The target was the bromodomain of human BAZ1A, a chromatin-remodelling protein also called ACF1. The site combined helical and loop surfaces, with an exposed tryptophan among charged and polar residues, and the binder was an antibody Fv.

Target sequence: GGVHELSAFEQLVVELVRHDDSWPFLKLVSKIQVPDYYDIIKKPIALNIIREKVNKCEYKLASEFIDDIELMFSNCFEYNPRNTSEAKAGTRLQAFFHIQAQKL

Starting Fv: VH: QVQLQESGPGLVKPSQTLSLTCTVSGYSISSGYYWHWIRQHPGKGLEWIGSIHRSGDTDYNPSLKSLVTISADTSKNQFSLKLSSVTAADTAVYYCARTDYYWGSHRYGMDVWGQGTTVTVSS VL: DIQMTQSPSSVSASVGDRVTITCKASQSISSYVAWYQQKPGKAPEPLIYDASSLESGVPSRFSGSGSGTDFTLTISSLQPEDFATYYCQQFYSEPYTFGQGTKLEIK

Modelled complex:
Amino acid sequence: GGVHELSAFEQLVVELVRHDDSWPFLKLVSKIQVPDYYDIIKKPIALNIIREKVNKCEYKLASEFIDDIELMFSNCFEYNPRNTSEAKAGTRLQAFFHIQAQKL
Amino acid sequence: QVQLQESGPGLVKPSQTLSLTCTVSGYSISSGYYWHWIRQHPGKGLEWIGSIHRSGDTDYNPSLKSLVTISADTSKNQFSLKLSSVTAADTAVYYCARTDYYWGSHRYGMDVWGQGTTVTVSS
Amino acid sequence: DIQMTQSPSSVSASVGDRVTITCKASQSISSYVAWYQQKPGKAPEPLIYDASSLESGVPSRFSGSGSGTDFTLTISSLQPEDFATYYCQQFYSEPYTFGQGTKLEIK
């Protein structure tokens, strides 16, 4: 990652956050609201954490950035059945991400 | 101010297709998050029929899935319900409704409803 | 399907009373509950979204609480215009089911 890659990661994260299906992914899932989440999901991650990692230049390769975003979606689909509002939002946001990631 | 108004025939014969349109004013349907159809049988509770997402994706109540089509026409600022092969059991008041989106905070539920239109299925 | 069970089915109360209506989900649904008020001959009107957030224009005497399976709508001091039927709805998974309703009547 040079300066151009870091700018591209930031631009992509901003586009994900602005997307209307980002609402399940903005912050980590609340243990109070979803008591069993952290029993099932062992590598939790959210857009605010990914954005912070971009800001701190913690991604050395585009693949590392992509892996964290894909982990975020994988967690969503692992925890949430297909017919849930969260899984539907995840499906649409992931499709949007795949289009945007072609620009990397 | 957002307003939703249902329109369509009030009387439909059994086995025909019920066709309803929701006209939206004061707001673009392309800006909404979900657009819904709900019905209420006489003296009974509410039943979600289905929804269309702003992307065009549709979700239907599994009990009606093979019979229901929901579509949107952004040029007319309308979305529509078609329910095929109707029976007397489909007699109800039909409502359209919106779920809006607000960045950083997602409102769950149906924040604006139409006035409802009564549909009777009778020979 | 997620069943939403409201209690009570009806309640008689006087102006000024505190009224509590409950809604129980057949499985955990996080906070994905909305509440509606419906007057005879009228469409439902939104009251609460996301279990506890007041819709715009809704009087502060209305409040919602709960997460998981148990949710509550409270009217702190009943007014004449509050006599209506109240419904909860889950928005967690399809089909987005409603409770059977609670009719609030004047005593």

On the target, the site ran from Val17 through Trp23 to Leu26, took in Gln33 and Val34, and included a stretch from Asn80 to Arg92. Antibody residues are marked HC (heavy chain) or LC (light chain) and numbered sequentially along each chain; unmarked residues belong to the target. All structures and binding outcomes here were computed, and none was measured. Each trial modified the template, meaning the best design so far.

## Trial 1: LC 27 and 94

Changing LC Gln27 to Glu and LC Glu94 to Thr was predicted to weaken binding greatly. In the template, LC Glu94 in CDR-L3 formed a salt bridge with Lys88 and hydrogen-bonded through its backbone to Asn83, while LC Gln27 had no lasting contact. The variant could not be placed reliably on the target, so no contacts explained the loss, and neither change could be blamed alone.

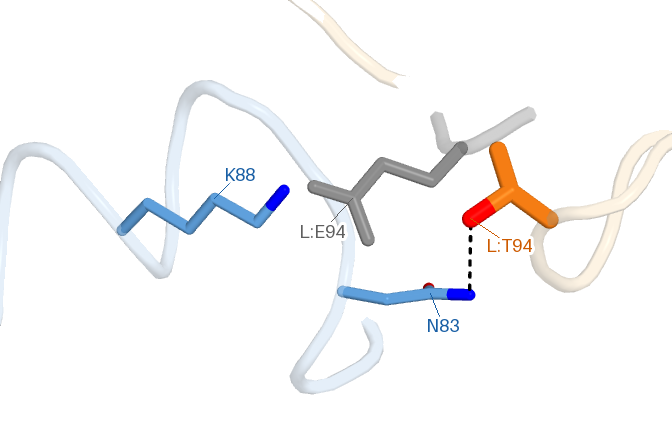
LC Glu94 to Thr beside Asn83 and Lys88, with the old side chain gray, the new one orange and target residues blue. These views use one predicted model apiece and draw its polar contacts as dashes; only those that persist from model to model count as bonds in the text.

## Trial 2: LC 94

With LC Glu94 to Ser, predicted affinity was essentially unchanged, and the template stayed. Serine kept the backbone bonds to Asn83 and replaced the Lys88 salt bridge with a hydrogen bond, while LC Tyr96 also bonded to Lys88. Neutral polar groups could apparently stand in for the charge.

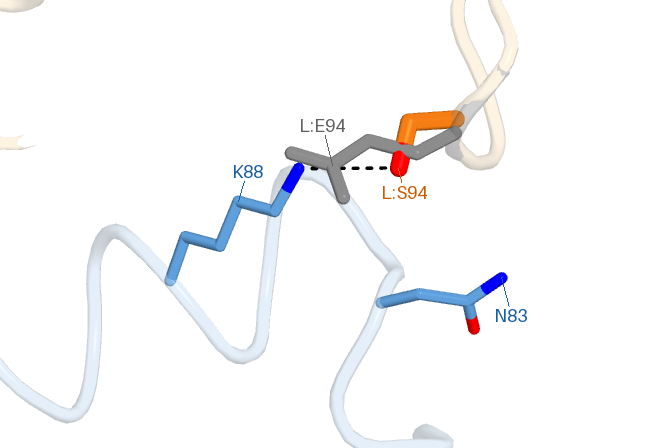
LC Glu94 to Ser, with target Asn83 and Lys88.

## Trial 3: HC 53 and LC 93

HC His53 to Glu with LC Ser93 to Gln made predicted binding far weaker. The histidine, in CDR-H2, had rested against Arg92 and hydrogen-bonded to it, and the serine had fitted against Asn83 and Thr84. Glutamate might seem a natural partner for arginine, but no dependable binding mode emerged. Losing the ring or crowding the serine's position could each have been responsible.

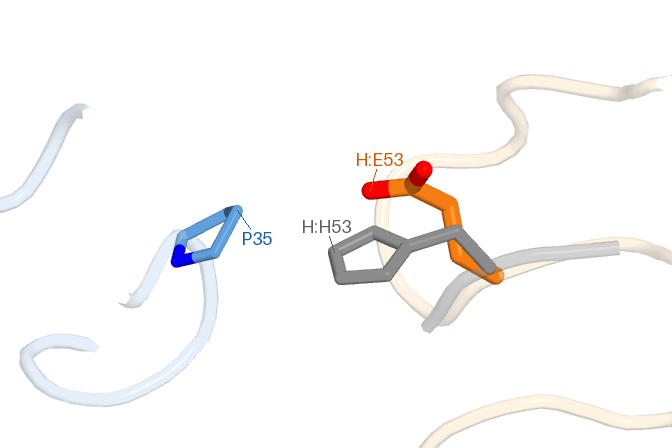
HC His53 to Glu near target Pro35, with the old binder laid onto the new pose.

## Trial 4: LC 94

LC Glu94 to Tyr was predicted to diminish binding sharply. Where glutamate had engaged Asn83 and Lys88, tyrosine left the antibody's placement uncertain. Since serine had been tolerated, the large ring was a likelier cause than the missing charge.

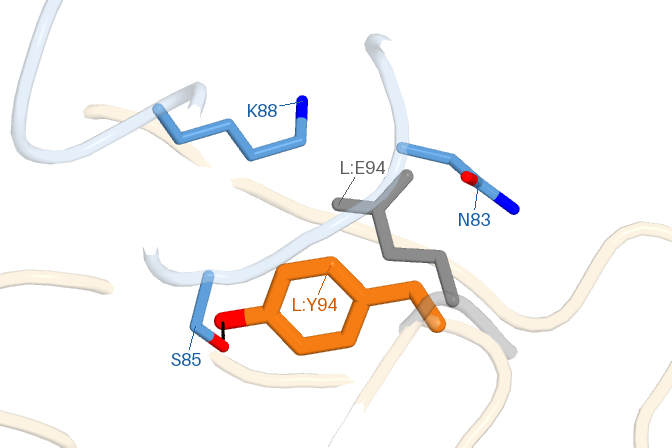
LC Glu94 to Tyr, with target Asn83, Ser85 and Lys88.

## Trial 5: LC 92 and 94

After LC Tyr92 to Trp and LC Glu94 to Thr, predicted affinity increased. Tryptophan preserved the Thr84 contact and the backbone bond to Ser85, and its larger ring also reached Tyr79. Threonine gave up Lys88 but kept the backbone bonds to Asn83. The added packing may have outweighed the lost salt bridge, and threonine evidently did not always bring the loss seen in trial 1. Both changes entered the template.

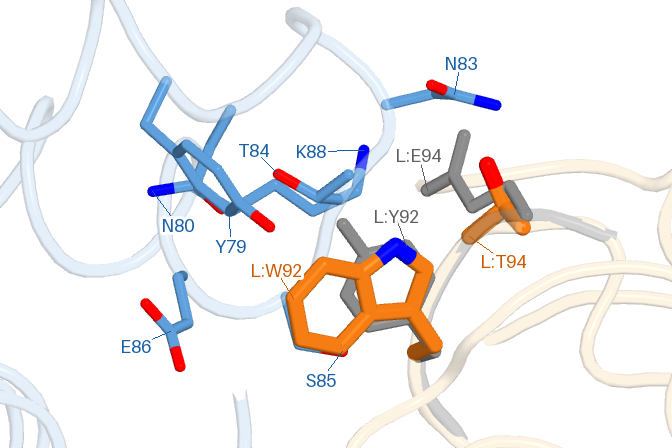
LC Tyr92 to Trp and LC Glu94 to Thr, with target residues including Tyr79, Asn83, Thr84 and Lys88.

## Trial 6: HC 101 and 107, LC 92

Together, HC Tyr101 to Arg, HC Arg107 to Ser and LC Trp92 to Tyr were predicted to weaken binding greatly. The new arginine in CDR-H3 stayed against Asp20 and added a salt bridge to it, while LC 92 lost Tyr79. HC 107 had no persistent contact in either form, though it may have supported the loop. A new charge pair was not enough to carry this combination.

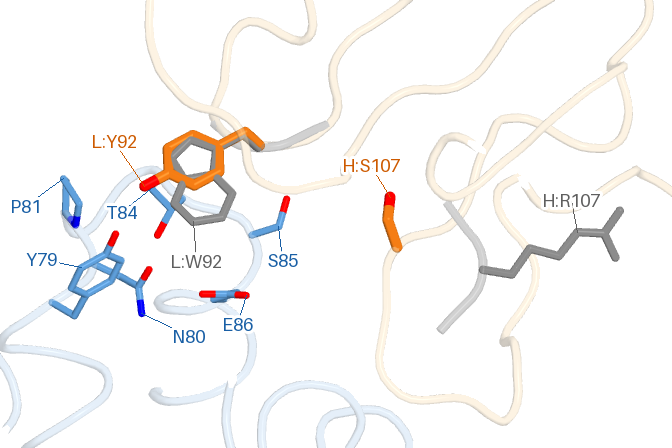
LC Trp92 to Tyr and HC Arg107 to Ser, with target residues including Tyr79, Thr84 and Ser85.

## Trial 7: HC 53 and LC 92

With HC His53 to Tyr and LC Trp92 to Tyr, predicted affinity decreased steeply. The template's contacts, including HC His53 with Arg92, gave way to an unreliable model of the complex. Both histidine replacements had now fared poorly, hinting at a need for its compact polar ring, although neither was tested alone.

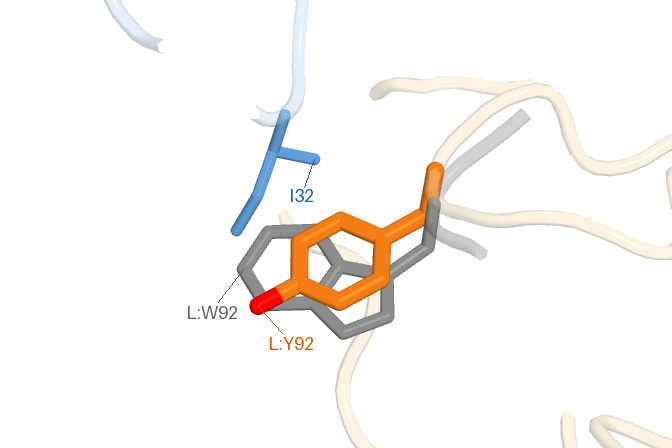
LC Trp92 to Tyr near target Ile32, with the old binder laid onto the new pose.

## Trial 8: HC 108 and LC 91

HC Tyr108 to Phe and LC Phe91 to Trp left predicted binding much weaker. The tyrosine had lain against Trp23, and the phenylalanine's backbone had bonded to Ser85. Both changes preserved aromatic character, yet the variant found no convincing position on the target. The contacts did not reveal why.

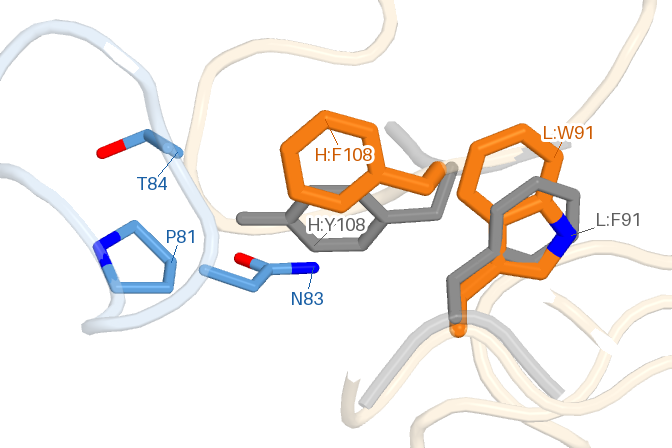
HC Tyr108 to Phe and LC Phe91 to Trp near target Pro81, Asn83 and Thr84, with the old binder laid onto the new pose.

## Trial 9: HC 102 and LC 92

HC Tyr102 to Asp with LC Trp92 to Tyr left predicted binding about the same, and neither was kept. HC 102 made no regular contact before or after. LC 92 lost Tyr79 and LC Tyr32 lost Trp23, while LC Thr94 gained a hydrogen bond to the Asn83 backbone. Reaching Tyr79 therefore seemed dispensable, at least in this combination.

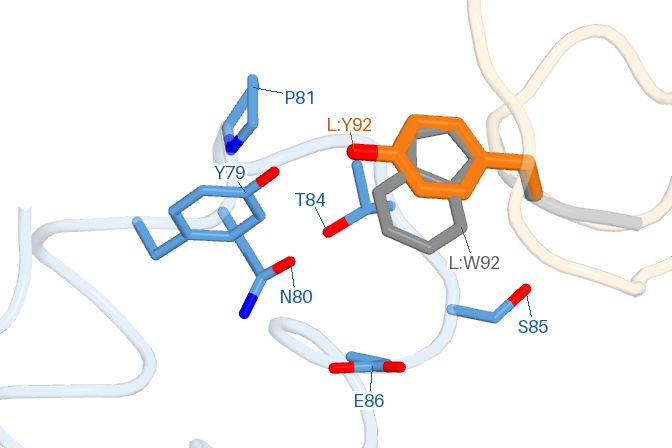
LC Trp92 to Tyr, with target residues including Tyr79, Thr84 and Ser85.

## Trial 10: HC 59 and LC 92

HC Asp59 to Glu plus LC Trp92 to Tyr was predicted to diminish binding greatly. The aspartate had sat against Lys88 in a salt bridge, whereas the variant yielded no trustworthy complex. Because the same LC change had been tolerated in trial 9, suspicion fell on glutamate, whose extra methylene may have misplaced the charge.

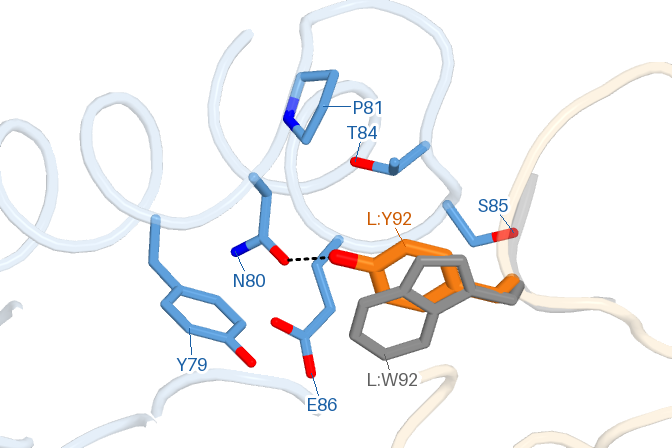
LC Trp92 to Tyr, shown with target Tyr79 to Pro81 and Thr84 to Glu86.

## Trial 11: HC 108, LC 30, 31 and 92

The combination of HC Tyr108 to Phe, LC Ser30 to Arg, LC Ser31 to Thr and LC Trp92 to Tyr was predicted to strengthen binding. In CDR-L1, LC Ser30 had only grazed Gln33 and Val34, but the longer arginine lay against Val34 and formed a salt bridge with Glu86. HC Phe108 kept Trp23 and added Ser85. LC 31 still just brushed Gln33, and LC 92 gave up Tyr79. The arginine and phenylalanine were plausible contributors, and all four changes passed into the template.

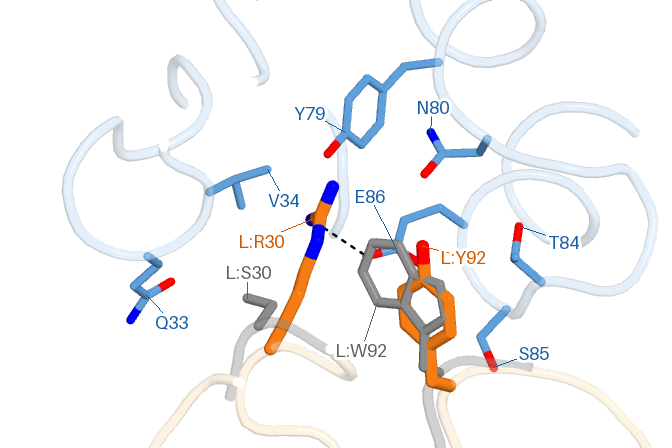
LC Trp92 to Tyr and LC Ser30 to Arg, with target residues including Val34, Tyr79 and Glu86.

## Trial 12: HC 57, 101 and 106, LC 94

With HC Asp57 to Glu, HC Tyr101 to Lys, HC His106 to Leu and LC Thr94 to Asn, predicted affinity decreased. New salt bridges joined HC Glu57 to Arg92 and HC Lys101 to Asp20, while leucine retained Trp23 and asparagine retained the Asn83 backbone bonds.

Despite further gains nearby, packing was lost between HC Asp59 and Lys88, HC Trp103 and Arg18, and HC Phe108 and Trp23. Exposed salt bridges compete with water, and they may have repaid too little for the poorer fit.

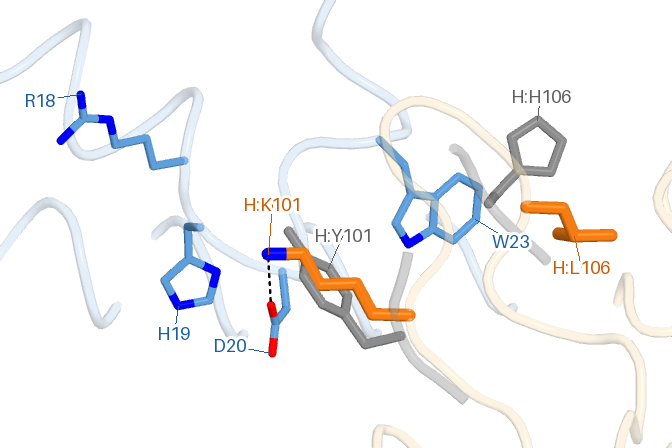
HC Tyr101 to Lys and HC His106 to Leu, with target Arg18, His19, Asp20 and Trp23.

## Trial 13: HC 108, LC 92 and 94

HC Phe108 to Val, LC Tyr92 to Ile and LC Thr94 to Gln made predicted binding weaker. The backbone bonds to Asn83 and Ser85 survived, but valine no longer reached Trp23 or Ser85, and isoleucine lost Thr84. HC Trp103 also came away from Arg18. The smaller branched side chains seemed unable to cover the surfaces that the rings had.

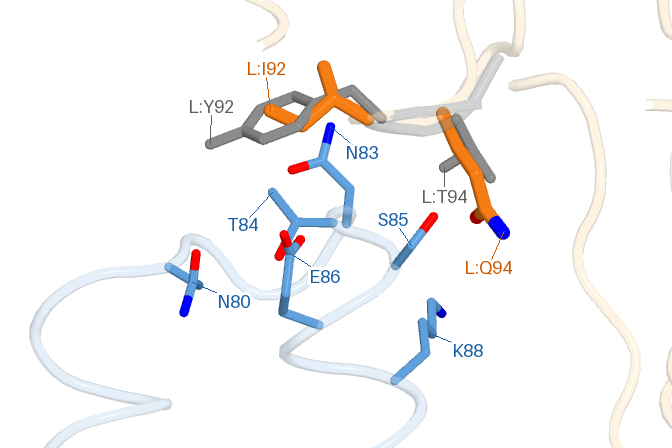
LC Tyr92 to Ile and LC Thr94 to Gln, with target residues including Asn83, Thr84 and Ser85.

## Trial 14: HC 108, LC 30 and 31

Changing HC Phe108 to Tyr, LC Arg30 to Ser and LC Thr31 to Tyr was predicted to weaken binding severely. HC 108 lost Ser85, and LC 30 lost its Glu86 salt bridge and close fit with Val34. LC Tyr31 settled against Gln33, but this apparently could not make up for undoing the contacts gained in trial 11.

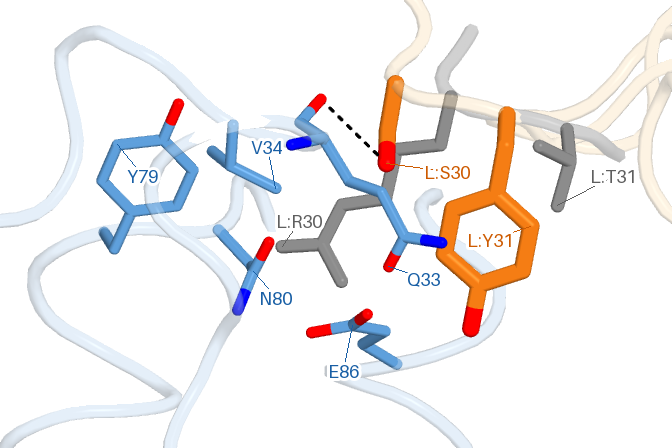
LC Arg30 to Ser and LC Thr31 to Tyr, with target residues including Gln33, Val34 and Glu86.

## Trial 15: HC 108

With HC Phe108 to Tyr alone, predicted affinity decreased greatly. The ring lost its hold on Trp23 and Ser85, and the antibody shifted, breaking the HC His53 hydrogen bond to Arg92 and the HC Trp103 contact with Arg18. This trial isolated the cost of one hydroxyl group, which in this template probably lacked room or a suitable polar partner.

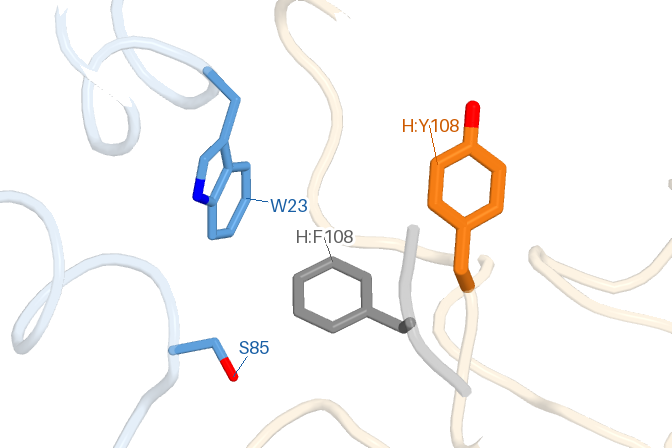
HC Phe108 to Tyr, with target Trp23 and Ser85.

## Trial 16: HC 102 and 106, LC 91 and 93

HC Tyr102 to Glu, HC His106 to Phe, LC Phe91 to Trp and LC Ser93 to Ala were together predicted to boost binding, and all joined the template. HC Phe106 kept Trp23 and picked up Ser85 as HC Phe108 let it go. The LC positions kept their contacts, and HC 102 still had no stable partner.

A less polar ring beside Trp23 may have helped, but its effect was not isolated. Notably, this design contained both changes from trial 8, showing how much their effect depended on the surrounding sequence.

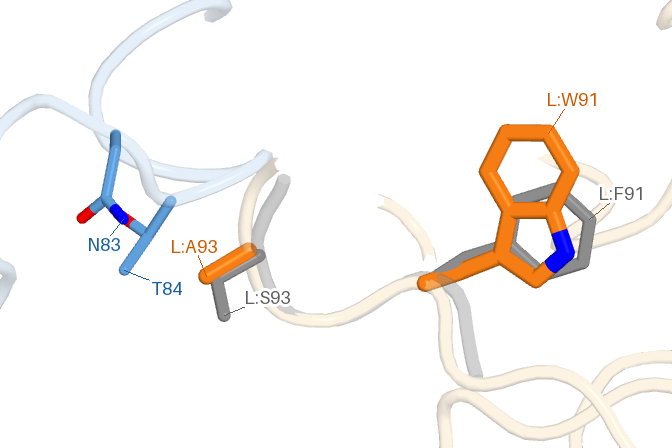
LC Ser93 to Ala and LC Phe91 to Trp, with target Asn83 and Thr84.

## Trial 17: HC 106 and LC 93

After HC Phe106 to His and LC Ala93 to Gly, predicted binding was weaker. Histidine held Trp23 but ceded Ser85 to HC Phe108. Glycine only skimmed Asn83 and Thr84, where alanine and serine had both fitted closely, and it may also have loosened the loop. Either change could have contributed.

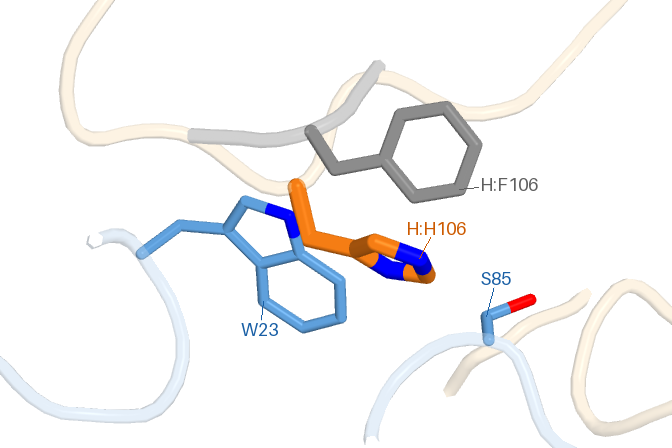
HC Phe106 to His, with target Trp23 and Ser85.

## Trial 18: HC 105 and 110

HC Ser105 to Thr and HC Met110 to Leu were predicted to strengthen binding slightly, and both were kept. HC 105 remained at the fringe of Trp23, and HC 110 had no sustained target contact in either form. HC Phe108 regained Ser85, suggesting a subtle adjustment of CDR-H3, though the changed residues' own contacts did not explain the gain.

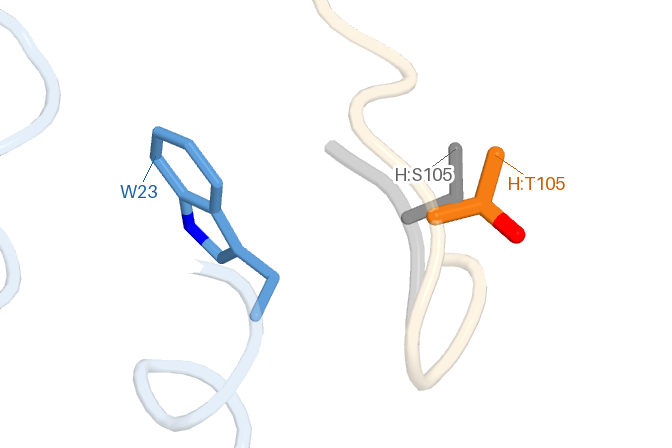
HC Ser105 to Thr, with target Trp23.

## The final design and what the target favored

Trial 18 gave the best design overall, with predicted binding far stronger than at the start and a confidently modelled interface. Its differences from the start were HC Glu102, Thr105, Phe106, Phe108 and Leu110, and LC Arg30, Thr31, Trp91, Ala93 and Thr94.

Final Fv: VH: QVQLQESGPGLVKPSQTLSLTCTVSGYSISSGYYWHWIRQHPGKGLEWIGSIHRSGDTDYNPSLKSLVTISADTSKNQFSLKLSSVTAADTAVYYCARTDYEWGTFRFGLDVWGQGTTVTVSS VL: DIQMTQSPSSVSASVGDRVTITCKASQSIRTYVAWYQQKPGKAPEPLIYDASSLESGVPSRFSGSGSGTDFTLTISSLQPEDFATYYCQQWYATPYTFGQGTKLEIK

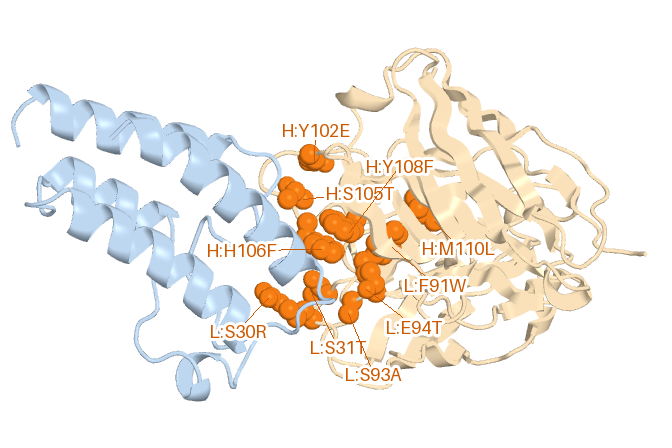
The whole final complex, with the target pale blue, the binder pale orange and side chains that differ from the start as orange spheres.

The predictions favored nonpolar rings against Trp23, most clearly phenylalanine at HC 108 and more tentatively at HC 106. Around them, HC Trp103 covered Val17, Arg18 and Leu26, HC Tyr33 hydrogen-bonded to Asp21 and Trp23, and HC Tyr101 and HC Arg54 met Asp20. Of these four, only HC Tyr101 was ever varied.

Along Asn83 to Ser85, the favored designs used the CDR-L3 backbone for hydrogen bonds, with aromatic residues at LC 91 and 92, alanine or serine at LC 93, and a modest polar side chain at LC 94. They paired Glu86 with LC Arg30 and LC Tyr32, Lys88 with the short acid HC Asp59, and Arg92 with HC His53 and HC Tyr34.

The clearest things to avoid, each tested alone, were tyrosine at LC 94 and a return to tyrosine at HC 108. Combined changes also argued against replacing HC His53, lengthening HC Asp59, placing glycine at LC 93, or trading interface rings for branched or basic side chains. Overall, the predictions favored added charge pairs only where the aromatic packing was preserved.